# Substitutions in a nanobody designed against dynein light chain

The target is avian dynein light chain.

Target sequence: MGDQKAVIKDTDMSEEMQQEAVDCAILALEKYNVEKEIAALIKREFEKKYSPTWHCIVGRKFGSYVSHETKHFIFFLVRGVNILLFKAG

Starting nanobody, numbered sequentially: QVQLVESGGGLVRTGGSLRLSCAASGSLDRYKRLKWYRQAPGLQREWIATINIDGVDLYASSVEGRFTGSRENEETVYLYLNNLEPEDTAVYYCEVIPRSTGESYWGQGTQVTVSS

Computed backbone of the complex, before any changes:
Amino acid sequence: MGDQKAVIKDTDMSEEMQQEAVDCAILALEKYNVEKEIAALIKREFEKKYSPTWHCIVGRKFGSYVSHETKHFIFFLVRGVNILLFKAG
Amino acid sequence: QVQLVESGGGLVRTGGSLRLSCAASGSLDRYKRLKWYRQAPGLQREWIATINIDGVDLYASSVEGRFTGSRENEETVYLYLNNLEPEDTAVYYCEVIPRSTGESYWGQGTQVTVSS
Repeated sequence: MGDQKAVIKDTDMSEEMQQEAVDCAILALEKYNVEKEIAALIKREFEKKYSPTWHCIVGRKFGSYVSHETKHFIFFLVRGVNILLFKAG
Repeated sequence: QVQLVESGGGLVRTGGSLRLSCAASGSLDRYKRLKWYRQAPGLQREWIATINIDGVDLYASSVEGRFTGSRENEETVYLYLNNLEPEDTAVYYCEVIPRSTGESYWGQGTQVTVSS
């Protein structure tokens, strides 16, 4: 129960895309322990489904300031890590 | 037709807990998701949680760590409200979305009042 929830901090994605981002992050966290590898998996999965170019940052604490395509941005917390995922370029 | 009843609101002290219920007609597997909102006096309705029947539950940052949704049986979704503060005072609503239609259905709401 506690491991299967996410906190949405900021987003302009559709509800379905938000759910896909969270689900993808859970799978990545189950597979990898290294933040860079988690981010790479999420980026690649979103590029397969929604076309390039996506960027993903995974960490426990970081600042960010980015430009992104409208409706293609999410910042969320799951299993103790913050994940920024957005499309740009 | 979807029939939807919220319950479990009440008056509690700061730091207290409540369990809200959202009972929708038929088995819960008829629905894709159930969403919780609240509306404090003079404010717009605020999304606070989405309980996905088949997926990961989502929460707004305003309720992080304090509110937890639960699907404990086939008929009712619960929202556990812990460590309540006066700012949580609001009417709490649920919205359900049937798999078959995708149309939103709303309850009449349940009042939560948190005193200092």

All structures and effects on binding described here are computed predictions, not laboratory measurements.

## Mutant 1: Gly55Ser, Tyr59Arg

Serine in place of the nanobody's Gly55 and arginine in place of Tyr59 are predicted to weaken binding greatly, so the starting design remains the reference. Gly55 only grazes target Gln19, while Tyr59 rests against target Lys5. The mutant has no reliable placement, but arginine beside lysine could cause repulsion.

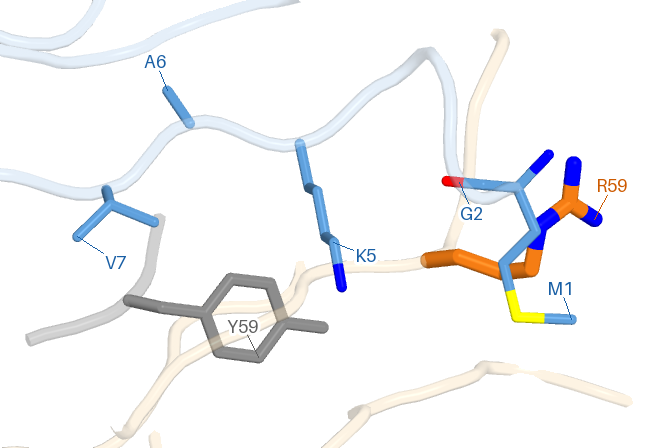
Arginine (orange) in place of Tyr59 (gray), overlaid on the reference pose near target Lys5, Ala6 and Val7 (blue). These views use one predicted model apiece and draw its polar contacts as dashes; the text follows the consensus of the predictions, so the two can differ.

## Mutant 2: Gly55Tyr, Tyr59Leu

With tyrosine in place of Gly55 and leucine in place of Tyr59, the design is inferior by the score. Tyr59 forms backbone hydrogen bonds with target Ala6 and Ile8. Leucine could keep these in principle, and the uncertain model leaves the loss unexplained.

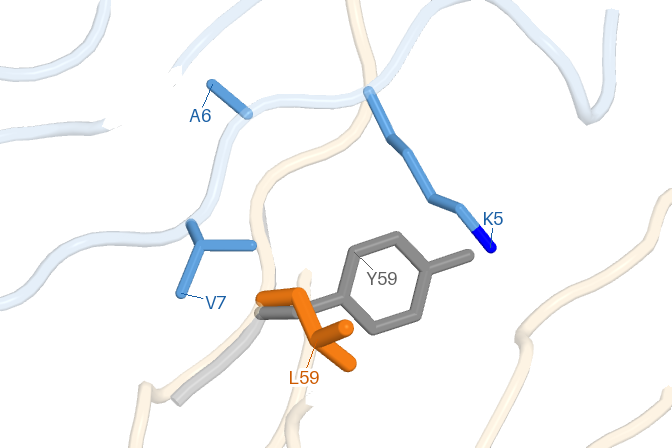
Leucine in place of Tyr59, beside target Lys5, Ala6 and Val7.

## Mutant 3: Lys35Arg, Val56Ile

Arginine in place of Lys35 and isoleucine in place of Val56 leave predicted binding essentially unchanged, and neither is kept. Arg35 preserves the salt bridge to target Glu15. Ile56 reaches target Ile26 but loses a backbone hydrogen bond to Gln19, perhaps an even trade.

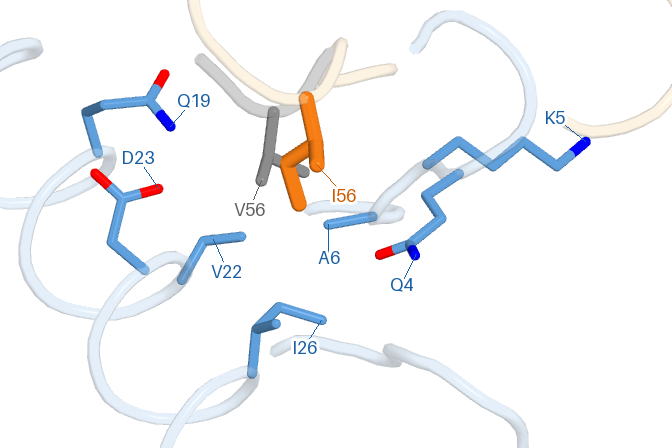
Isoleucine in place of Val56, near target Gln19, Val22 and Ile26.

## Mutant 4: Val56Ser, Asp57Met

Predicted binding weakens sharply with serine in place of Val56 and methionine in place of Asp57. Val56 lies against target Gln4, Lys5 and Val22, and Asp57 pairs with the target's backbone at Gln4 and Ala6. No dependable pose emerges, possibly because this pairing is disturbed.

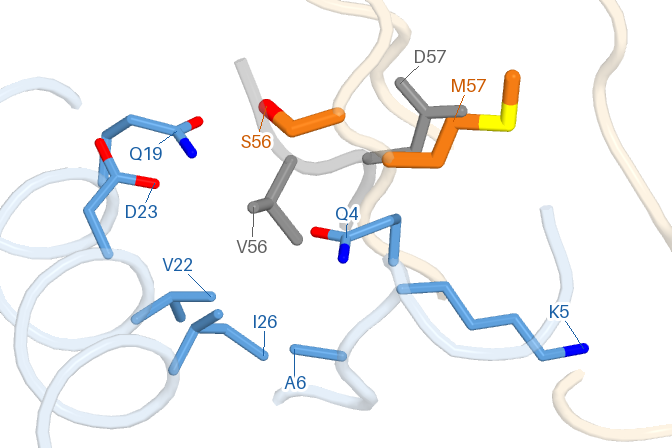
Serine and methionine in place of Val56 and Asp57, overlaid on the reference pose near target Gln4, Lys5 and Val22.

## Mutant 5: Asn52Arg, Asp57Glu

Arginine in place of Asn52 and glutamate in place of Asp57 are predicted to strengthen binding, making this the reference. Arg52 keeps the hydrogen bond to target Gln19 and adds a salt bridge to Asp23. Glu57 retains the backbone pairing and bridges to target Lys5.

Nanobody Val56 meanwhile exchanges contacts with target Lys5, Gln19 and Val22 for Ile26. The longer, charged side chains probably help by reaching opposite charges, though neither is tested alone.

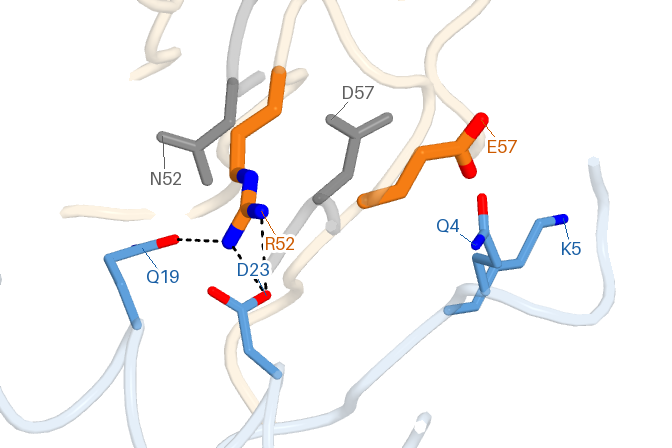
Arginine and glutamate in place of Asn52 and Asp57, with target Gln4, Lys5, Gln19 and Asp23.

## Mutant 6: Asp29Ser, Lys35Arg, Tyr59Gln

Serine in place of Asp29, arginine in place of Lys35 and glutamine in place of Tyr59 give a design far inferior by the score. Asp29 has no stable partner, Lys35 pairs with target Glu15, and Tyr59 leans on target Lys5. These contacts do not explain why the mutant cannot be placed reliably.

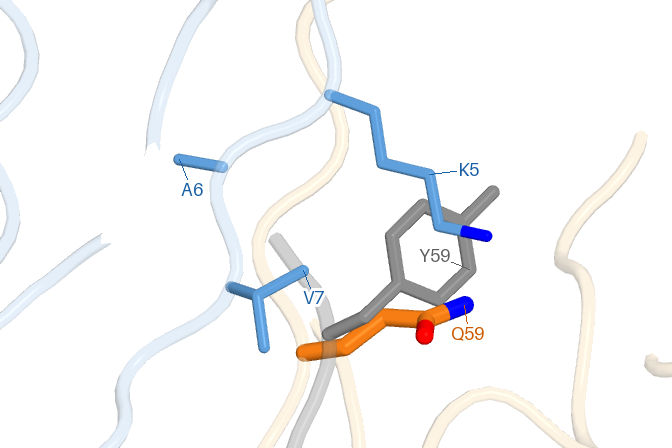
Glutamine in place of Tyr59, beside target Lys5, Ala6 and Val7.

## Mutant 7: Arg33Ile, Gly55Asp, Tyr59Phe

Isoleucine in place of Arg33, aspartate in place of Gly55 and phenylalanine in place of Tyr59 are predicted to weaken binding severely. The new pose is uncertain, but isoleucine cannot reproduce Arg33's salt bridges to target Glu15 and Glu16, which may contribute.

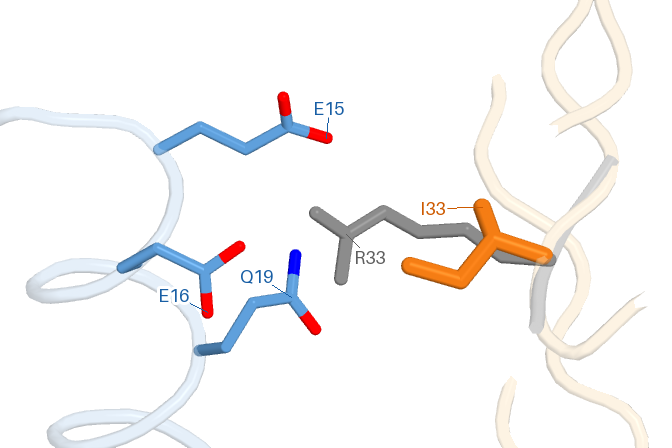
Isoleucine in place of Arg33, overlaid on the reference pose near target Glu15, Glu16 and Gln19.

## Mutant 8: Lys32Arg, Lys35Arg, Gly55Phe

The mutant with arginines in place of Lys32 and Lys35 and phenylalanine in place of Gly55 is far inferior by the score. The lysines pair with target Glu16 and Glu15, respectively. Charge is conserved, so added bulk is a suspect, though no trustworthy pose confirms it.

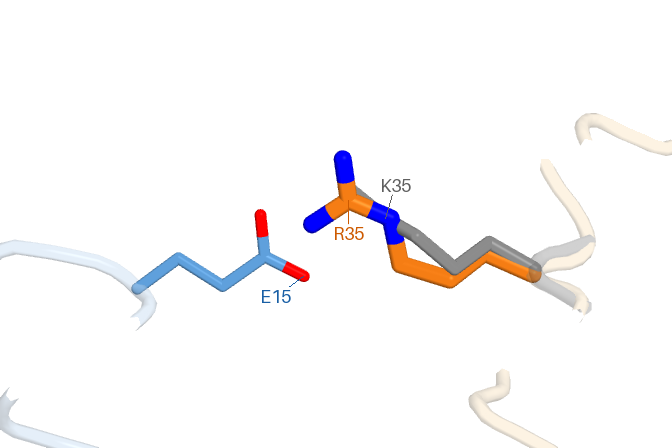
Arginine in place of Lys35, overlaid on the reference pose near target Glu15.

## Mutant 9: Asp54Ser, Glu57Leu

Serine in place of Asp54 and leucine in place of Glu57 greatly weaken predicted binding. Removing Asp54 should ease repulsion from target Asp23, but leucine forfeits the salt bridge to target Lys5. That cost may dominate, although the mutant's position is unresolved.

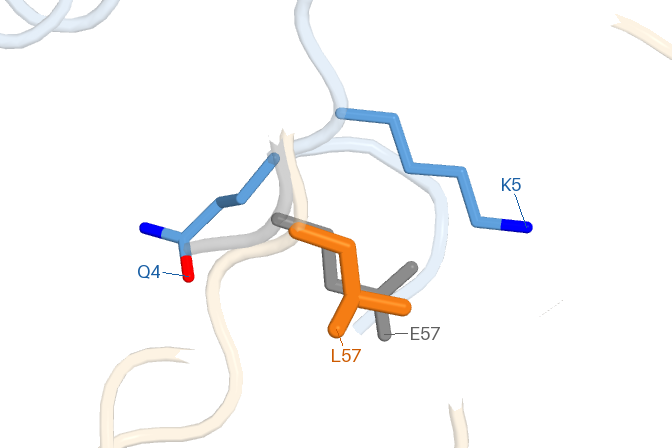
Leucine in place of Glu57, overlaid on the reference pose near target Gln4 and Lys5.

## Mutant 10: Leu58Ser, Tyr59Arg

With serine in place of Leu58 and arginine in place of Tyr59, the design is far inferior by the score. No convincing complex appears. Serine probably cannot cover hydrophobic target Ile8 and Val22 as leucine does, and arginine again risks repelling target Lys5.

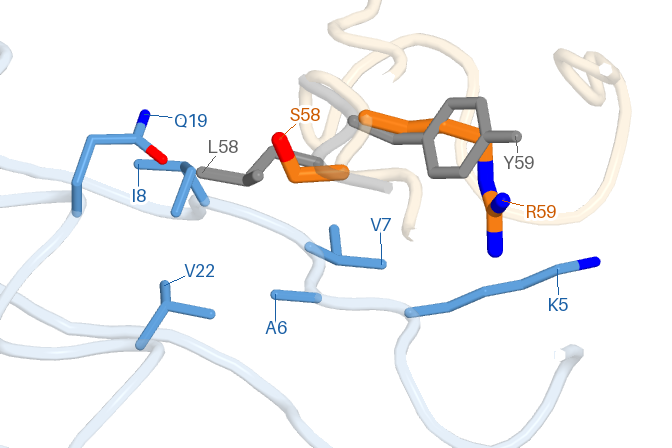
Serine and arginine in place of Leu58 and Tyr59, overlaid on the reference pose near target Lys5, Ile8 and Val22.

## Mutant 11: Lys35Arg, Gly55Ser, Tyr59Gln

Arginine in place of Lys35, serine in place of Gly55 and glutamine in place of Tyr59 are predicted to strengthen binding greatly, and this becomes the reference. Where glycine made only glancing contact, Ser55 sits against target Gln19 and hydrogen-bonds to Asp23. Arg35 keeps its salt bridge, and Gln59 keeps the backbone pairing without packing against target Lys5.

Nanobody Thr50 now hydrogen-bonds to target Glu15, and nanobody Arg52 moves its salt bridge there from target Asp23. The nanobody's Arg33 and Glu57 lose their bridges to target Glu16 and Lys5. Mutant 6 shares Arg35 and Gln59, which suggests that Ser55 matters, but it also differs at position 29.

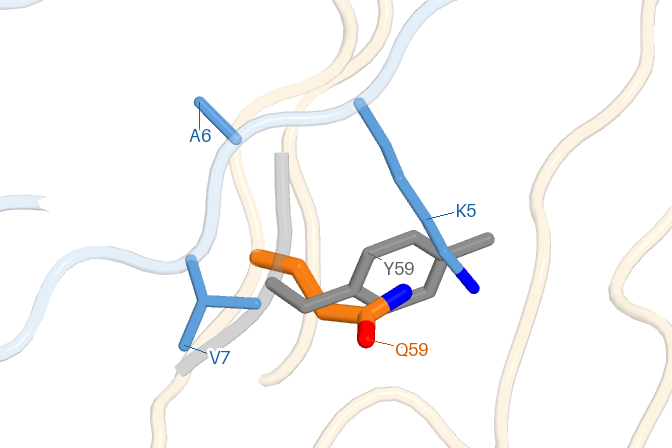
Glutamine in place of Tyr59, with target Lys5, Ala6 and Val7.

## Mutant 12: Arg52Thr, Gln59Val

Predicted binding weakens sharply with threonine in place of Arg52 and valine in place of Gln59. The pose is unreliable, but short, neutral threonine presumably loses Arg52's links to target Glu15 and Gln19. Valine's effect on the backbone pairing is unknown.

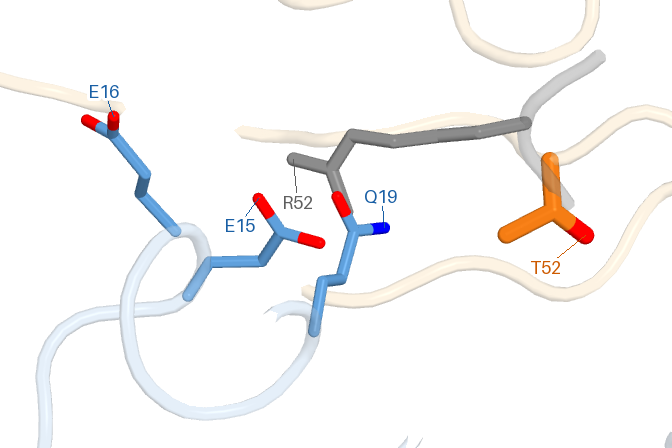
Threonine in place of Arg52, near target Glu15, Glu16 and Gln19.

## Mutant 13: Arg52Asn, Ser55Leu, Val56Pro

Asparagine in place of Arg52, leucine in place of Ser55 and proline in place of Val56 make the design far inferior by the score. Without a credible pose, chemistry offers the only clues. Asparagine lacks the charge for target Glu15, leucine lacks a hydroxyl for target Asp23, and proline cannot donate a backbone hydrogen bond where valine engages target Gln19 and Asp23.

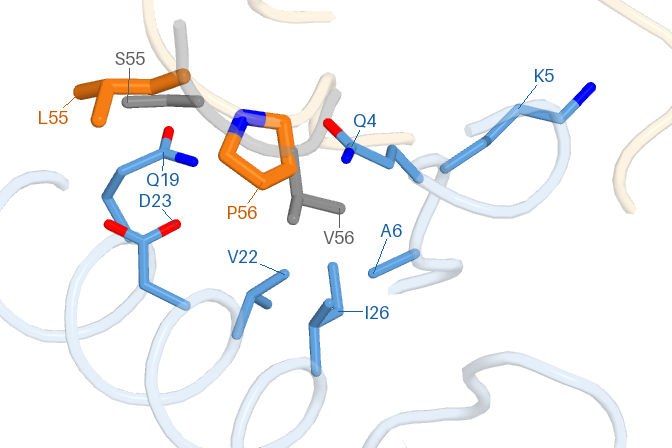
Leucine and proline in place of Ser55 and Val56, near target Gln19, Val22 and Asp23.

## Mutant 14: Arg35Tyr, Arg52Lys, Glu57His

Tyrosine in place of Arg35, lysine in place of Arg52 and histidine in place of Glu57 are predicted to weaken binding severely. Both arginines bridge to target Glu15, while Glu57 lies against target Lys5. Poorer charge matching is plausible, but the new contacts cannot be established.

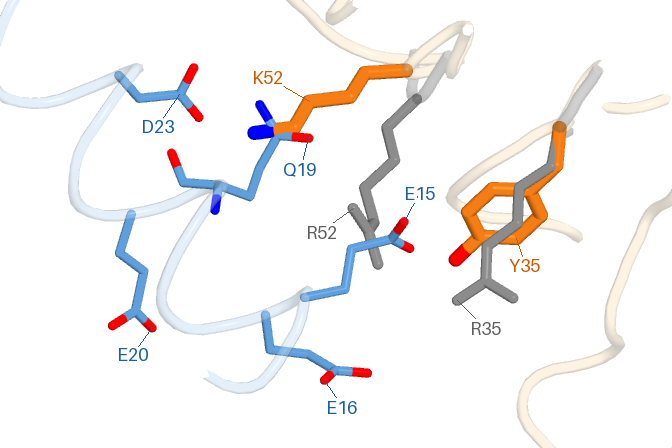
Tyrosine and lysine in place of Arg35 and Arg52, overlaid on the reference pose near target Glu15 and Gln19.

## Mutant 15: Arg35Ile, Ser55Asp

The mutant carrying isoleucine in place of Arg35 and aspartate in place of Ser55 is far inferior by the score. Its placement is doubtful, but isoleucine cannot bridge to target Glu15, and aspartate probably repels target Asp23, serine's former partner.

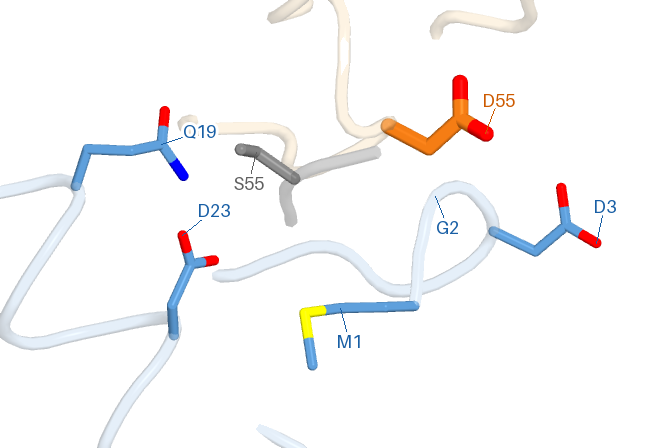
Aspartate in place of Ser55, overlaid on the reference pose near target Gln19 and Asp23.

## Mutant 16: Asp29Ser, Val56Ala

With serine in place of Asp29 and alanine in place of Val56, the design is superior by the score and becomes the reference. Position 29 has no lasting contact before or after. Ala56 gives up much of valine's packing, including target Val22 and Ile26, yet still touches Gln4 and keeps backbone hydrogen bonds to Gln19 and Asp23.

Nanobody Gln59 settles against target Lys5, while nanobody Leu58 leaves target Glu15. These shifts do not clearly explain the gain.

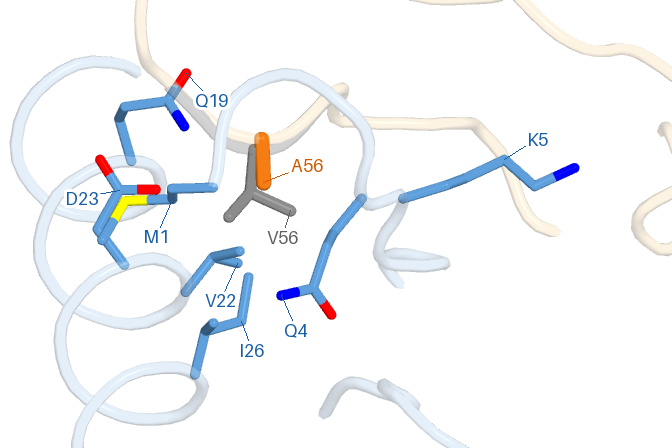
Alanine in place of Val56, near target Gln4, Gln19, Val22 and Asp23.

## What this target wants from a binder

Mutant 16 is the best design overall, far superior to the start by the score. It carries Ser29, Arg35, Arg52, Ser55, Ala56, Glu57 and Gln59.

Final sequence: QVQLVESGGGLVRTGGSLRLSCAASGSLSRYKRLRWYRQAPGLQREWIATIRIDSAELQASSVEGRFTGSRENEETVYLYLNNLEPEDTAVYYCEVIPRSTGESYWGQGTQVTVSS

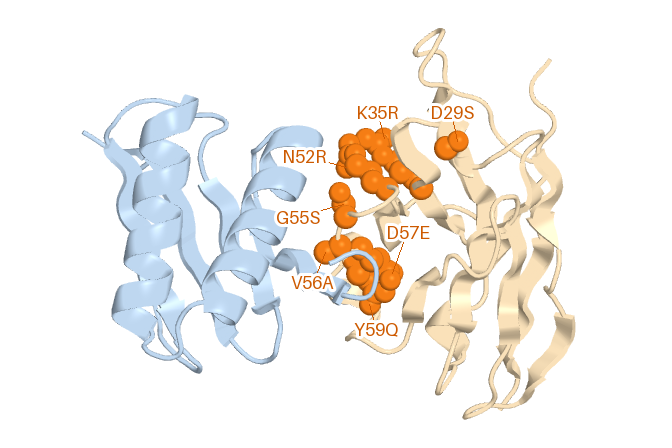
The final complex, with the target pale blue, the nanobody pale orange and the substituted side chains as orange spheres.

The predictions favor a nanobody whose positions 57 and 59 pair, backbone to backbone, with the target strand at Gln4, Ala6 and Ile8. Glutamate and glutamine suit those positions, with hydrophobic Leu58 between them covering target Ile8 and Val22. Against the target helix, the models favor arginines at nanobody positions 33, 35 and 52 around target Glu15, a small hydrogen-bonding side chain at 55 for target Asp23, and a compact residue at 56 whose backbone can hydrogen-bond.

The predictions disfavor removing those positive charges, putting bulk or negative charge at 55, proline at 56, serine at 58 or arginine at 59. Each of these lessons comes from combined substitutions, and the same side chain can fare very differently with different neighbors.